Client: The target is a DUF3833 domain-containing protein from Sphingomonas, and the sequence shown may be only one domain of it.
Target sequence: MAFVLRYRFMLGERALLCLPLVALIGAAPAQPTLDPLRFFEGRTVSQSTVKIMLKKPYSARSIGQGRIESDGSLTLVQQVLDEGQPAKQRRWRVRRADADSFTAVMTEAVGPVAIDRVGPAYRFRFKMKDGLNVEQWMKPLPGLKAAEMSAKIKKMGVTVAKSEGTIRKIG
The binder is a minibinder of 69 residues.
Starting binder sequence: SKKERLKRLKNLADGYKDWIDEIIKAAKKQDLTDPEDIKEVKDFLKTLKSRRQQIIDEYDKVKDDDDDD

In silico complex, binder last:
């Protein structure tokens, strides 16, 4: 049975229900590691399970199309397909800041998205409305055509949502 | 300052109280019967109450002692 509450104070309504497992990758020069902007250039698909506290888990998917602009930044448009919700569009613009970091703007973010390489993985940190803080991880898989994705969303230091899934490059 | 810190701690503790009260009100309105849902609500409330108590304890420490060296 779905536990349905007045959750405006605790969780944003559609913003949390549209929590994407969005893997965002900045452009990487010719290093042996994953090239984050090349990963999202072209087409990608994601599939995840999302658990918002006090709600039943649900499936979330995204289909992304990305383009590297002439200045080396990535423009990424994702169609977000959450179970039981109308399709939505999410847009990103990602820029490399230095060898191991990137910044981005994104539809649901309040302020910038910080993206940092941590060993073989990438950590995304950003804020959403209603006091939500997001930490998302992208961990490349062998072959570098897919990544494991996970995220935690906190409000006032308490985890209120989490997700786990994968993203794959398909074109 | 001590006064400003005590105000921030009190506001934070009140924030947790408001959140706890909202969850309790919503849970009563839903009239939950599934044991797993009931456990999830109880566990979440326990987490919020524990964090609120930690803030109250810090408030009391700050109020009672600044020179505890």
């Amino acid at each position: 049975m779905a536990f349905v509450l007045r959750y405006r104070f605790m969780l944003g309504e559609r913003a949390l229900l549209c929590l994407p497992l969005v893997a965002l990758i900045g452009a990487a020069p010719a290093q042996p590691t994953l090239d984050p902007l090349r990963f999202f250039e072209g087409r990608t698909v994601s599939q995840s399970t999302v658990k918002i506290m006090l709600k039943k888990p649900y499936s979330a998917r995204s289909i992304g199309q990305g383009r590297i602009e002439s200045d080396g930044s990535l423009t990424l448009v994702q169609q977000v397909l959450d179970e039981g919700q109308p399709a939505k569009q999410r847009r990103w613009r990602v820029r490399r800041a230095d060898a191991d970091s990137f910044t981005a703007v994104m539809t649901e973010a309040v302020g910038p998205v910080a993206i940092d390489r941590v060993g073989p993985a990438y950590r995304f940190r950003f804020k959403m409305k209603d006091g939500l803080n997001v930490e998302q991880w992208m961990k490349p898989l062998p072959g570098l055509k897919a990544a494991e994705m996970s995220a935690k969303i906190k409000k006032m230091g308490v985890t209120v949502a989490k997700s786990e899934g994968t993203i794959r490059k398909i074109g | 300052s001590k006064k400003e810190r005590l105000k921030r701690l009190k506001n934070l503790a009140d924030g947790y109280k408001d959140w706890i009260d909202e969850i309790i009100k919503a849970a009563k309105k839903q009239d939950l019967t599934d044991p797993e849902d009931i456990k999830e609500v109880k566990d979440f409330l326990k987490t919020l109450k524990s964090r609120r108590q930690q803030i109250i304890d810090e408030y009391d420490k700050v109020k009672d002692d600044d020179d505890d060296d």
Which part of the target does it face?

Consultant: It faces a patch made of strands and loops. Target residues Lys51, Lys155, Val158, Thr159 and Val160 lie in strands, while Leu11, Met53 to Lys56, Met156 and Gly157 lie in loops. So the surface is greasy, with lysines around it. Two binder helices, joined by a loop, cover it. On helix 1, Tyr16 and Trp19 sit against Met156; on helix 2, Phe44 lies on Met53, Leu54 and Val158, and Glu40 forms a salt bridge with target Lys51. The structures and the effects on binding are all a prediction model's reasonable guesses; nothing here has been measured.

Client: Trial 1 is Trp19Leu/Leu32Met. What do those residues do beforehand, and what happens?

Consultant: Trp19, on helix 1, covers target Met10, Lys155, Met156 and Val160. Leu32, in the loop, touches target Phe3. The pair comes out behind in the prediction, so the starting design stays the template. The model gives no dependable placement for the variant, so contacts cannot explain the result. One possibility is that leucine, smaller and not aromatic, covers less of the surface than tryptophan.

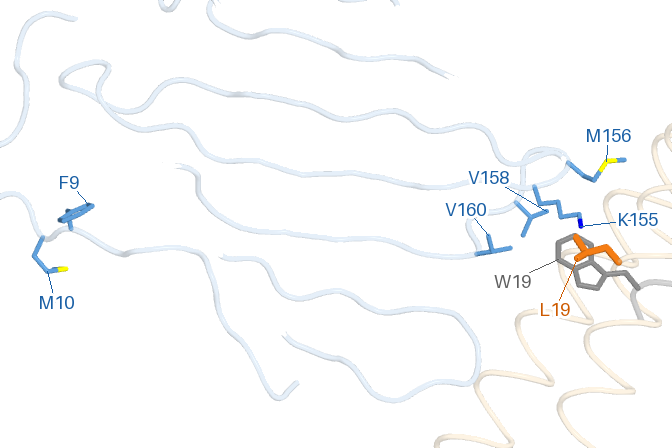
Trp19Leu in close-up, with the old side chain gray, the new one orange and target residues including Lys155, Met156 and Val160 blue. Dashes in these pictures mark polar contacts in a single prediction; only those that persist from model to model count as bonds in the text.

Client: Trial 2 returns to position 19 with Trp19Phe/Ala26Leu. Where does Ala26 sit?

Consultant: It is also on helix 1, with only a slight brush against target Arg6. Trp19 has the contacts already described. Computed binding goes up, and the double variant becomes the template. Phe19 keeps Lys155 and Met156, and Leu26 now rests on Leu54. The binder also shifts: Val41 reaches Leu54 and Thr47 reaches Val158, while Ala27 and Gln30 leave Phe3. The added greasy contact at Leu54 probably helps, but the two substitutions cannot be separated.

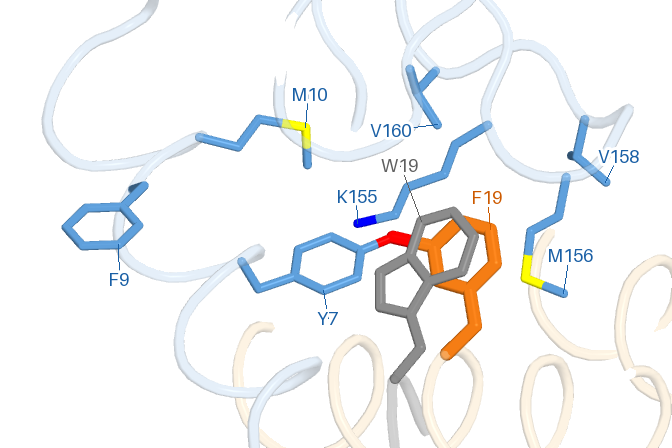
Trp19Phe in close-up, with target residues Lys155, Met156 and Val160 among those drawn.

Client: Trial 3 is Glu22Arg/Phe44Tyr, one substitution on each helix. What is there now?

Consultant: Glu22 only grazes target residues Val4 to Tyr7. Phe44 packs against Met53, Val158 and Val160. This combination is computed to be unfavorable, and the template is unchanged. Tyr44 keeps Met53 and Val158 and gains a hydrogen bond to the backbone of Thr159. Arg22, however, ends up near Lys155, and the salt bridge between binder Asp37 and target Lys56 disappears. Placing positive charge beside a lysine is a likely cost, though the pair is not resolved.

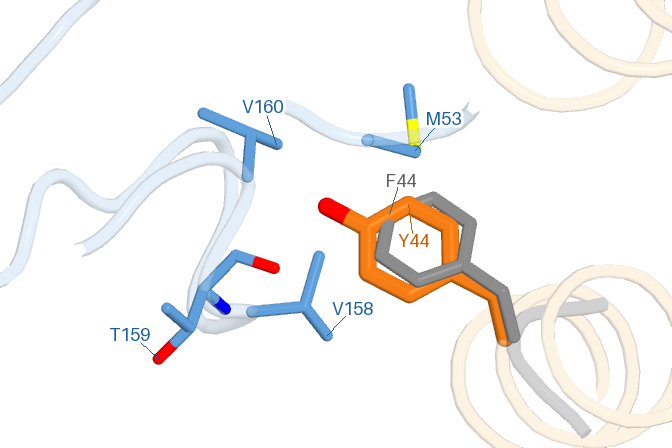
Phe44Tyr in close-up, with target residues Met53, Val158, Thr159 and Val160.

Client: Trial 4 is Ile23Phe/Glu40Gln. Does either residue matter to the template?

Consultant: Ile23 has no lasting contact with the target. Glu40, on helix 2, holds its salt bridge with target Lys51 and lies against Met53. Computed binding goes down by a wide margin, so the template stands. No reliable pose comes with the variant. Glutamine has no charge and cannot form that salt bridge, which may be part of the problem, but Phe23 could contribute too.

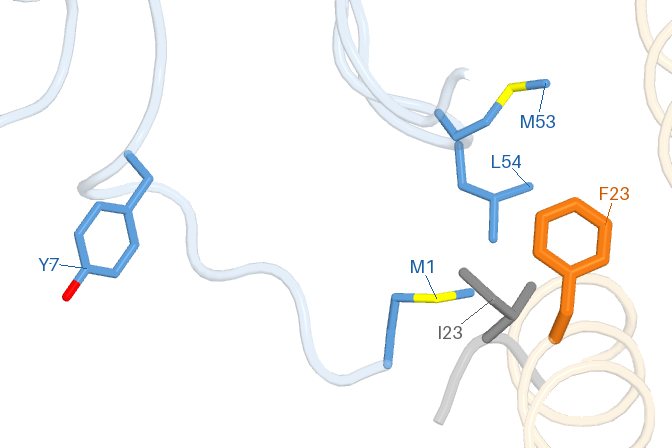
Ile23Phe in close-up, with target residues Met1, Tyr7, Met53 and Leu54.

Client: Trial 5 is Val41Ala/Phe44Tyr, so the tyrosine returns with a different partner. What does Val41 touch?

Consultant: Val41 rests on Leu54, and Phe44 on Met53, Val158 and Val160. The pair is computed to be favorable and becomes the new template. Ala41 still meets Leu54. Tyr44 keeps Met53 and Val158 and bonds to the backbone of Thr159. Nearby, Phe19 regains Val160 and Glu40 adds a hydrogen bond to the backbone of Leu54, while Thr47 loses Val158. Tyrosine may suit this spot because it offers both an aromatic ring and a polar group, but the gain belongs to the pair.

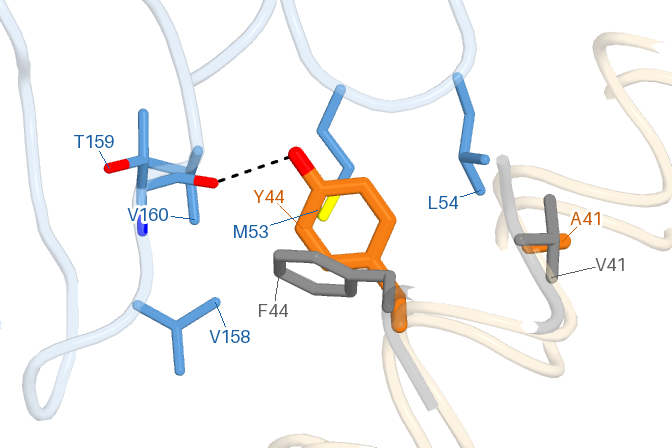
Phe44Tyr and Val41Ala in close-up, with target residues Met53, Leu54, Val158, Thr159 and Val160.

Client: Trial 6 is Glu22Asp/Tyr44Leu. What is at stake?

Consultant: Glu22 barely meets Lys155, whereas Tyr44 has the packing and the backbone bond just described. The variant comes out behind in the prediction, and the template is kept. Asp22 finds Phe3 and Tyr7 and a salt bridge with Arg6, yet Leu44 retains only Met53, and Ala41 loses Leu54. Leucine cannot hydrogen bond through its side chain, so the loss at Thr159 is a plausible cause.

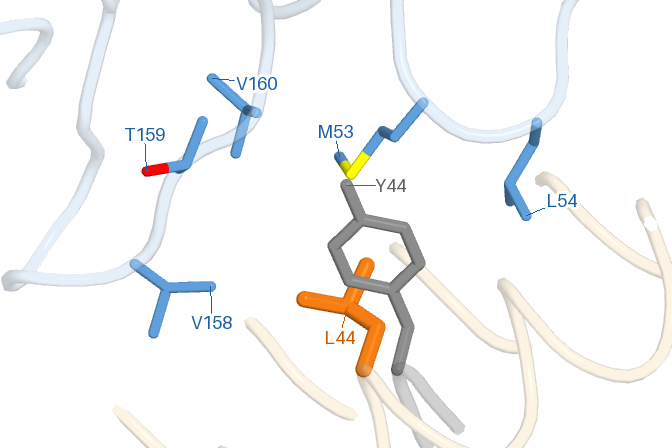
Tyr44Leu in close-up, with target residues Met53, Leu54, Val158, Thr159 and Val160.

Client: Trial 7 is Glu22Gly/Glu40Lys. Both acids go?

Consultant: Yes. Glu22 has little contact, but Glu40 has a salt bridge with target Lys51, a hydrogen bond to the backbone of Leu54 and packing on Leu54. The prediction puts this variant far behind, and the template does not change. Its pose is not trustworthy. Lysine at 40 would set positive charge against Lys51, a likely penalty, although glycine, which tends to loosen helices, may share the blame.

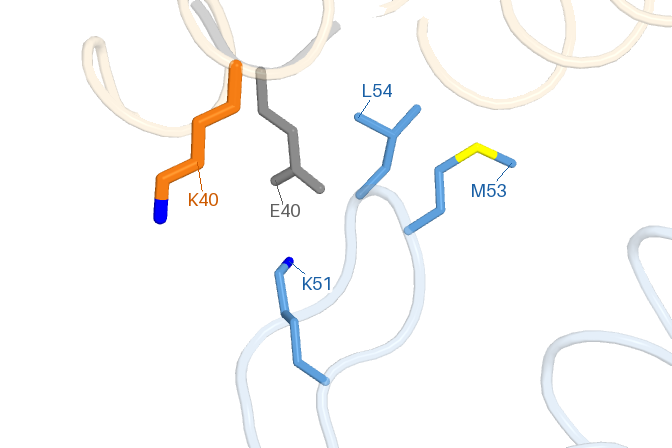
Glu40Lys in close-up, the variant laid onto the earlier design's pose, with target residues Lys51, Met53 and Leu54.

Client: Trial 8 is Glu40Pro/Ala41Val. These are neighbors on helix 2, aren't they?

Consultant: They are, and both meet Leu54; Glu40 also holds Lys51. Computed binding falls a long way, leaving the template in place. The model again offers no firm placement. Proline disrupts helices, which could account for the drop, but this trial alone cannot clear Val41.

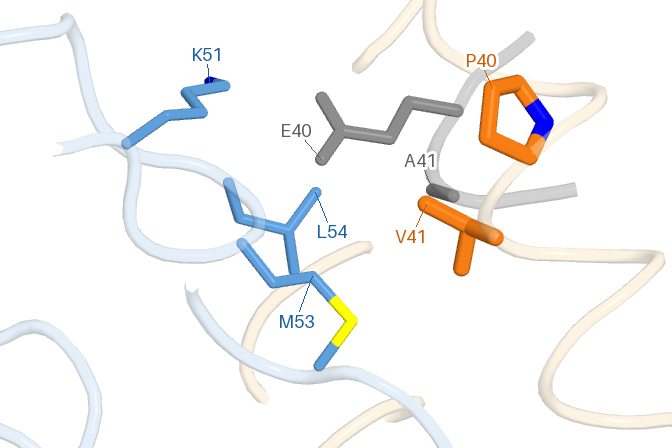
Glu40Pro and Ala41Val in close-up, with target residues Lys51, Met53 and Leu54.

Client: Trial 9 is Glu22Asp by itself. What does that test?

Consultant: It tests a shorter acid at a spot where glutamate only skims Lys155. Computed binding is essentially level, so the template remains. Asp22 has no steady contact, and little was there to lose. This also sheds light on trial 6: with Glu22Asp neutral alone, the setback there more likely comes from Tyr44Leu.

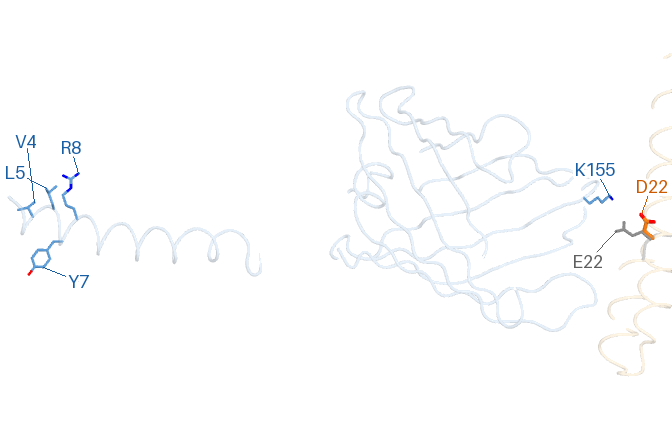
Glu22Asp in close-up, with Lys155 among the target residues drawn.

Client: Trial 10 is Ala41Ile alone. What surrounds Ala41?

Consultant: Ala41 sits against Leu54. The substitution is computed to be strongly unfavorable, and the template holds. Ile41 actually touches more, meeting both Met53 and Leu54, but the binder moves. Tyr16 loses its hydrogen bond to the backbone of Met156, Phe19 loses Val160 and Glu40 loses its salt bridge with Lys51. The likely reason is size: a bulkier side chain here seems to displace better contacts elsewhere.

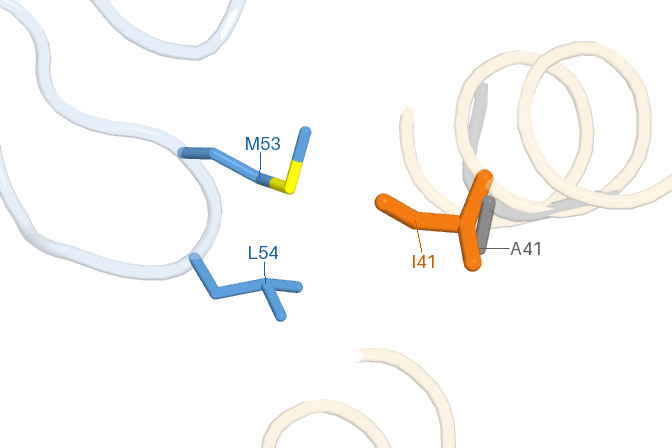
Ala41Ile in close-up, the old binder laid onto the new pose, with target residues Met53 and Leu54.

Client: Trial 11 is Phe19Tyr/Leu26Gln, both on helix 1. What do they hold?

Consultant: Phe19 covers Lys155, Met156 and Val160, and Leu26 lies on Leu54. The variant comes out far behind in the prediction, so the template is retained. There is no confident pose to read. Both changes add polarity where the template has greasy contacts, which may be the trouble, but the shares are unknown.

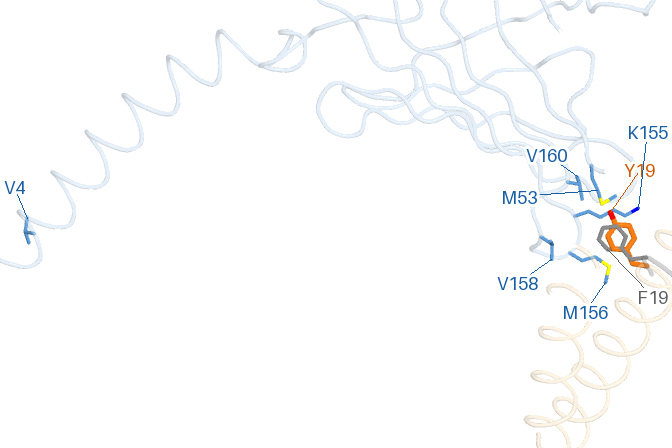
Phe19Tyr in close-up, with target residues Lys155, Met156, Val158 and Val160 among those drawn.

Client: Trial 12 is Leu26Tyr/Leu32Val. Is Leu32 in contact now?

Consultant: Not steadily; Leu26 is the one on Leu54. Computed binding goes down, and the template stays. Tyr26 reaches Met10, Leu54 and Lys55, and Val32 reaches Leu54. But the pose shifts, and Tyr16 loses its bond to Met156 while Glu40 loses both its salt bridge with Lys51 and its bond to Leu54. Asp37 takes up Lys51 instead. The larger tyrosine may force that shift, though Val32 is not ruled out.

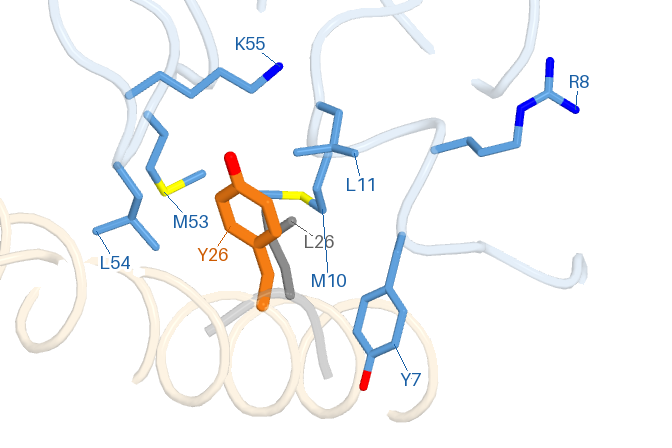
Leu26Tyr in close-up, with Met10, Leu54 and Lys55 among the target residues drawn.

Client: Trial 13 is Glu40Pro alone. Does it help interpret trial 8?

Consultant: It does. Glu40 still has its salt bridge with Lys51 and its backbone bond and packing at Leu54. Computed binding drops sharply, and the template is not replaced. Pro40 has no steady contact, the binder shifts, and Tyr16 and Arg51 lose their backbone bonds to Met156 and Gly157. Proline can neither carry the charge nor fit easily within a helix. It is therefore enough to explain a large loss without Val41.

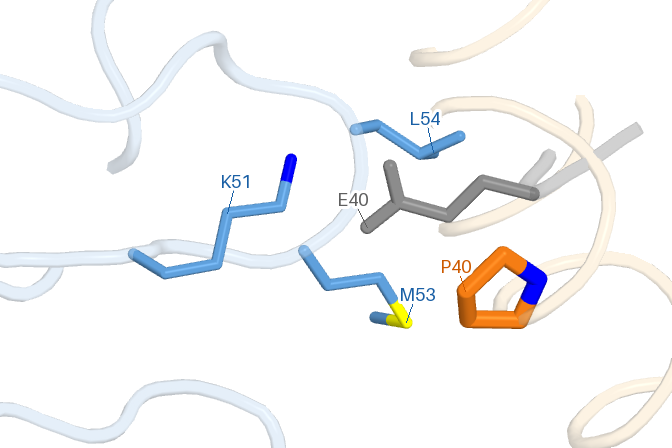
Glu40Pro in close-up, with target residues Lys51, Met53 and Leu54.

Client: Trial 14 is Gln30Leu. What does Gln30 do near the end of helix 1?

Consultant: It barely meets Leu54 and Lys55. This single substitution is computed to be strongly favorable, and it gives a new template. Leu30 now packs firmly on both residues. A greasy side chain probably suits Leu54 better than a polar one, and since nothing else changes, the gain is its own.

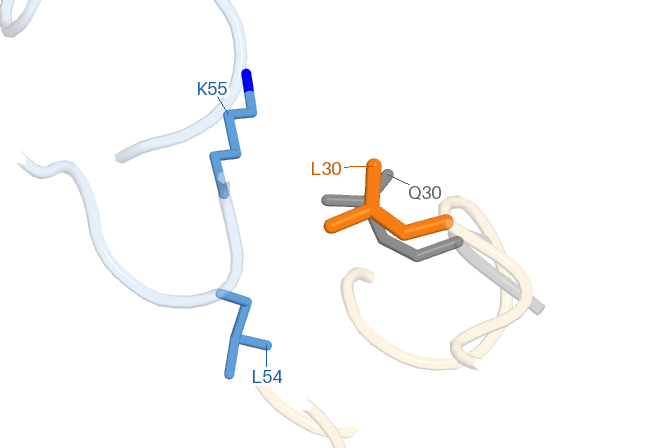
Gln30Leu in close-up, with target residues Leu54 and Lys55.

Client: Trial 15 is Ala27Glu/Ala41Ile. What do the two alanines touch?

Consultant: Ala27 grazes Leu54, and Ala41 packs on it. The pair falls far behind in the prediction, and the template carries on. No reliable pose emerges. Ile41 alone already costs a great deal in trial 10, so its bulk is a likely cause again; what Glu27 adds is unclear.

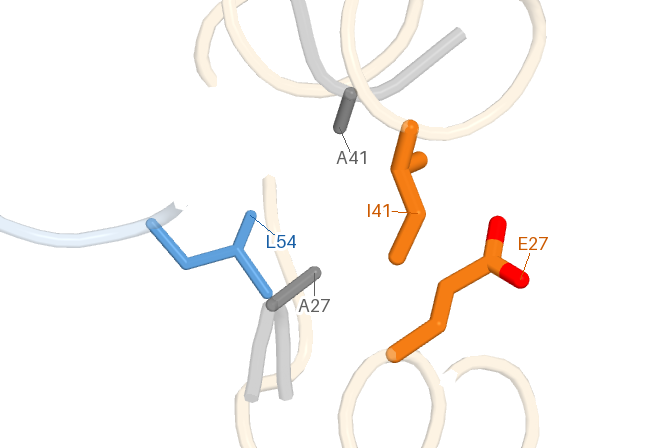
Ala41Ile and Ala27Glu in close-up, with target residue Leu54.

Client: Trial 16 repeats Glu22Asp on the newer template. Is the setting different?

Consultant: Yes, Glu22 now forms a salt bridge with Lys155. Even so, the prediction shows no real change, and the template is kept. Asp22 only brushes Lys155, perhaps because it is shorter. That salt bridge seems to carry little weight in the model.

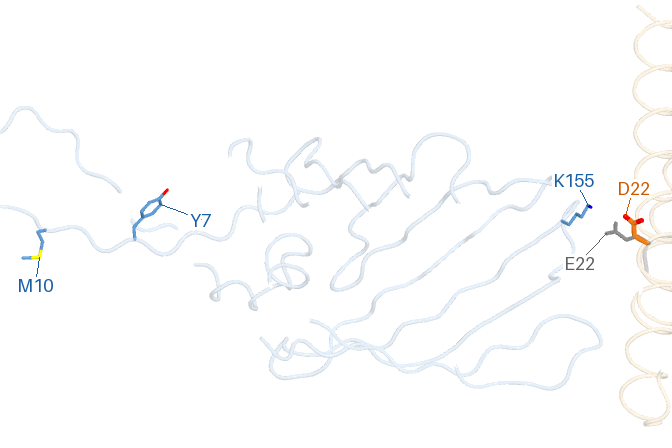
Glu22Asp in close-up on the newer template, with target residues Tyr7, Met10 and Lys155.

Client: Trial 17 is Arg51Lys, on helix 2. What does Arg51 contribute?

Consultant: It hydrogen bonds to the backbone of Met156 and Gly157 and packs on Val158. Computed binding stays about where it was, so there is no new template. Binder Lys51 keeps Val158 but loses the backbone bonds. Keeping the positive charge and the packing may be sufficient here.

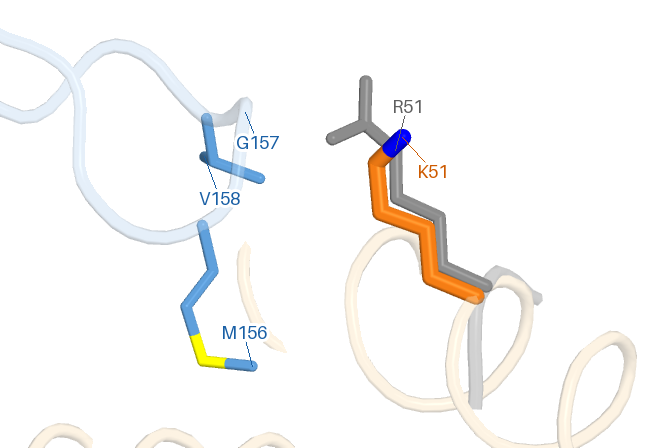
Arg51Lys in close-up, with target residues Met156, Gly157 and Val158.

Client: Trial 18 is Asp18Glu/Glu22Asp. What do these acids do?

Consultant: Asp18 has no steady contact, and Glu22 has the salt bridge with Lys155. The pair is computed to be neutral, and the template stands. Glu18 reaches Phe3 and Asp22 moves onto Tyr7, while the Lys155 salt bridge goes. These edge contacts appear to offset one another or to count for little.

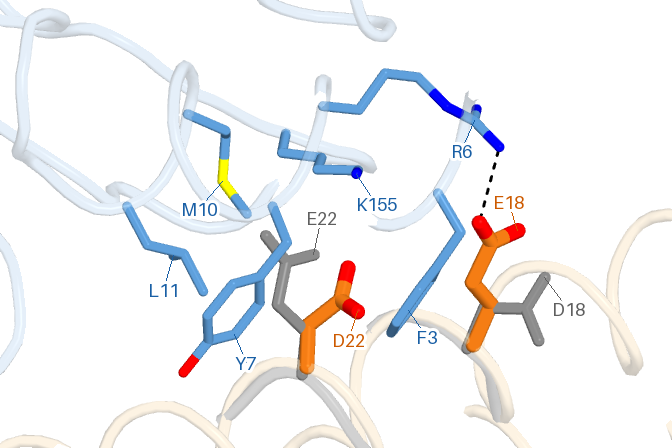
Glu22Asp and Asp18Glu in close-up, with Phe3, Tyr7 and Lys155 among the target residues drawn.

Client: Which design is best overall?

Consultant: The one from trial 14, which carries Trp19Phe, Ala26Leu, Gln30Leu, Val41Ala and Phe44Tyr. It is predicted to bind far better than the start, with a confidently modelled interface.
Final binder sequence: SKKERLKRLKNLADGYKDFIDEIIKLAKKLDLTDPEDIKEAKDYLKTLKSRRQQIIDEYDKVKDDDDDD

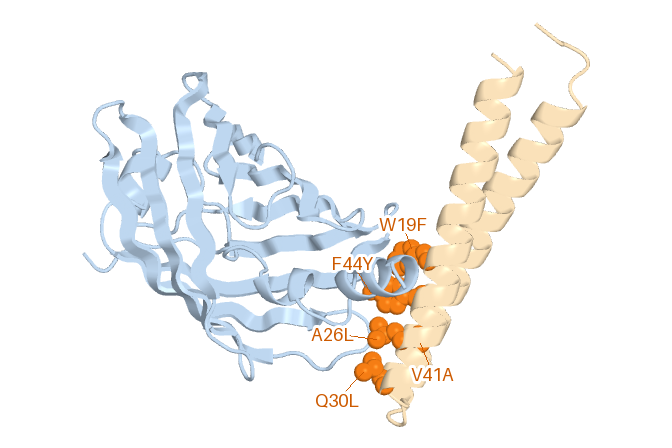
The whole final complex, with the target pale blue, the binder pale orange and the side chains that differ from the start shown as orange spheres.

Client: So what does this target want from a binder?

Consultant: The predictions favor a greasy face on helix 1 above all. Leucine at 30 is the clearest case, since it gains a lot alone by covering Leu54 and Lys55. Leucine at 26 also suits Leu54, and phenylalanine at 19 suits Lys155, Met156 and Val160, though both were only tried alongside other changes.

On helix 2, position 40 favors glutamate, facing target Lys51 and Leu54. Proline there is strongly unfavorable alone, and glutamine and lysine each appear in pairs that fall far behind. Position 41 favors something small: alanine works in the best design, and isoleucine costs heavily by itself. Position 44 favors tyrosine, which packs on Met53 and Val158 and bonds to the backbone of Thr159. Its gain came with Ala41, and it did not rescue the pair with Arg22.

Positions 22 and 51 look more forgiving. Aspartate replaces glutamate at 22, and lysine replaces arginine at 51, with little predicted change. What to avoid is bulk at 41, proline at 40 and, more tentatively, added positive charge near the target's lysines or polar side chains over Leu54.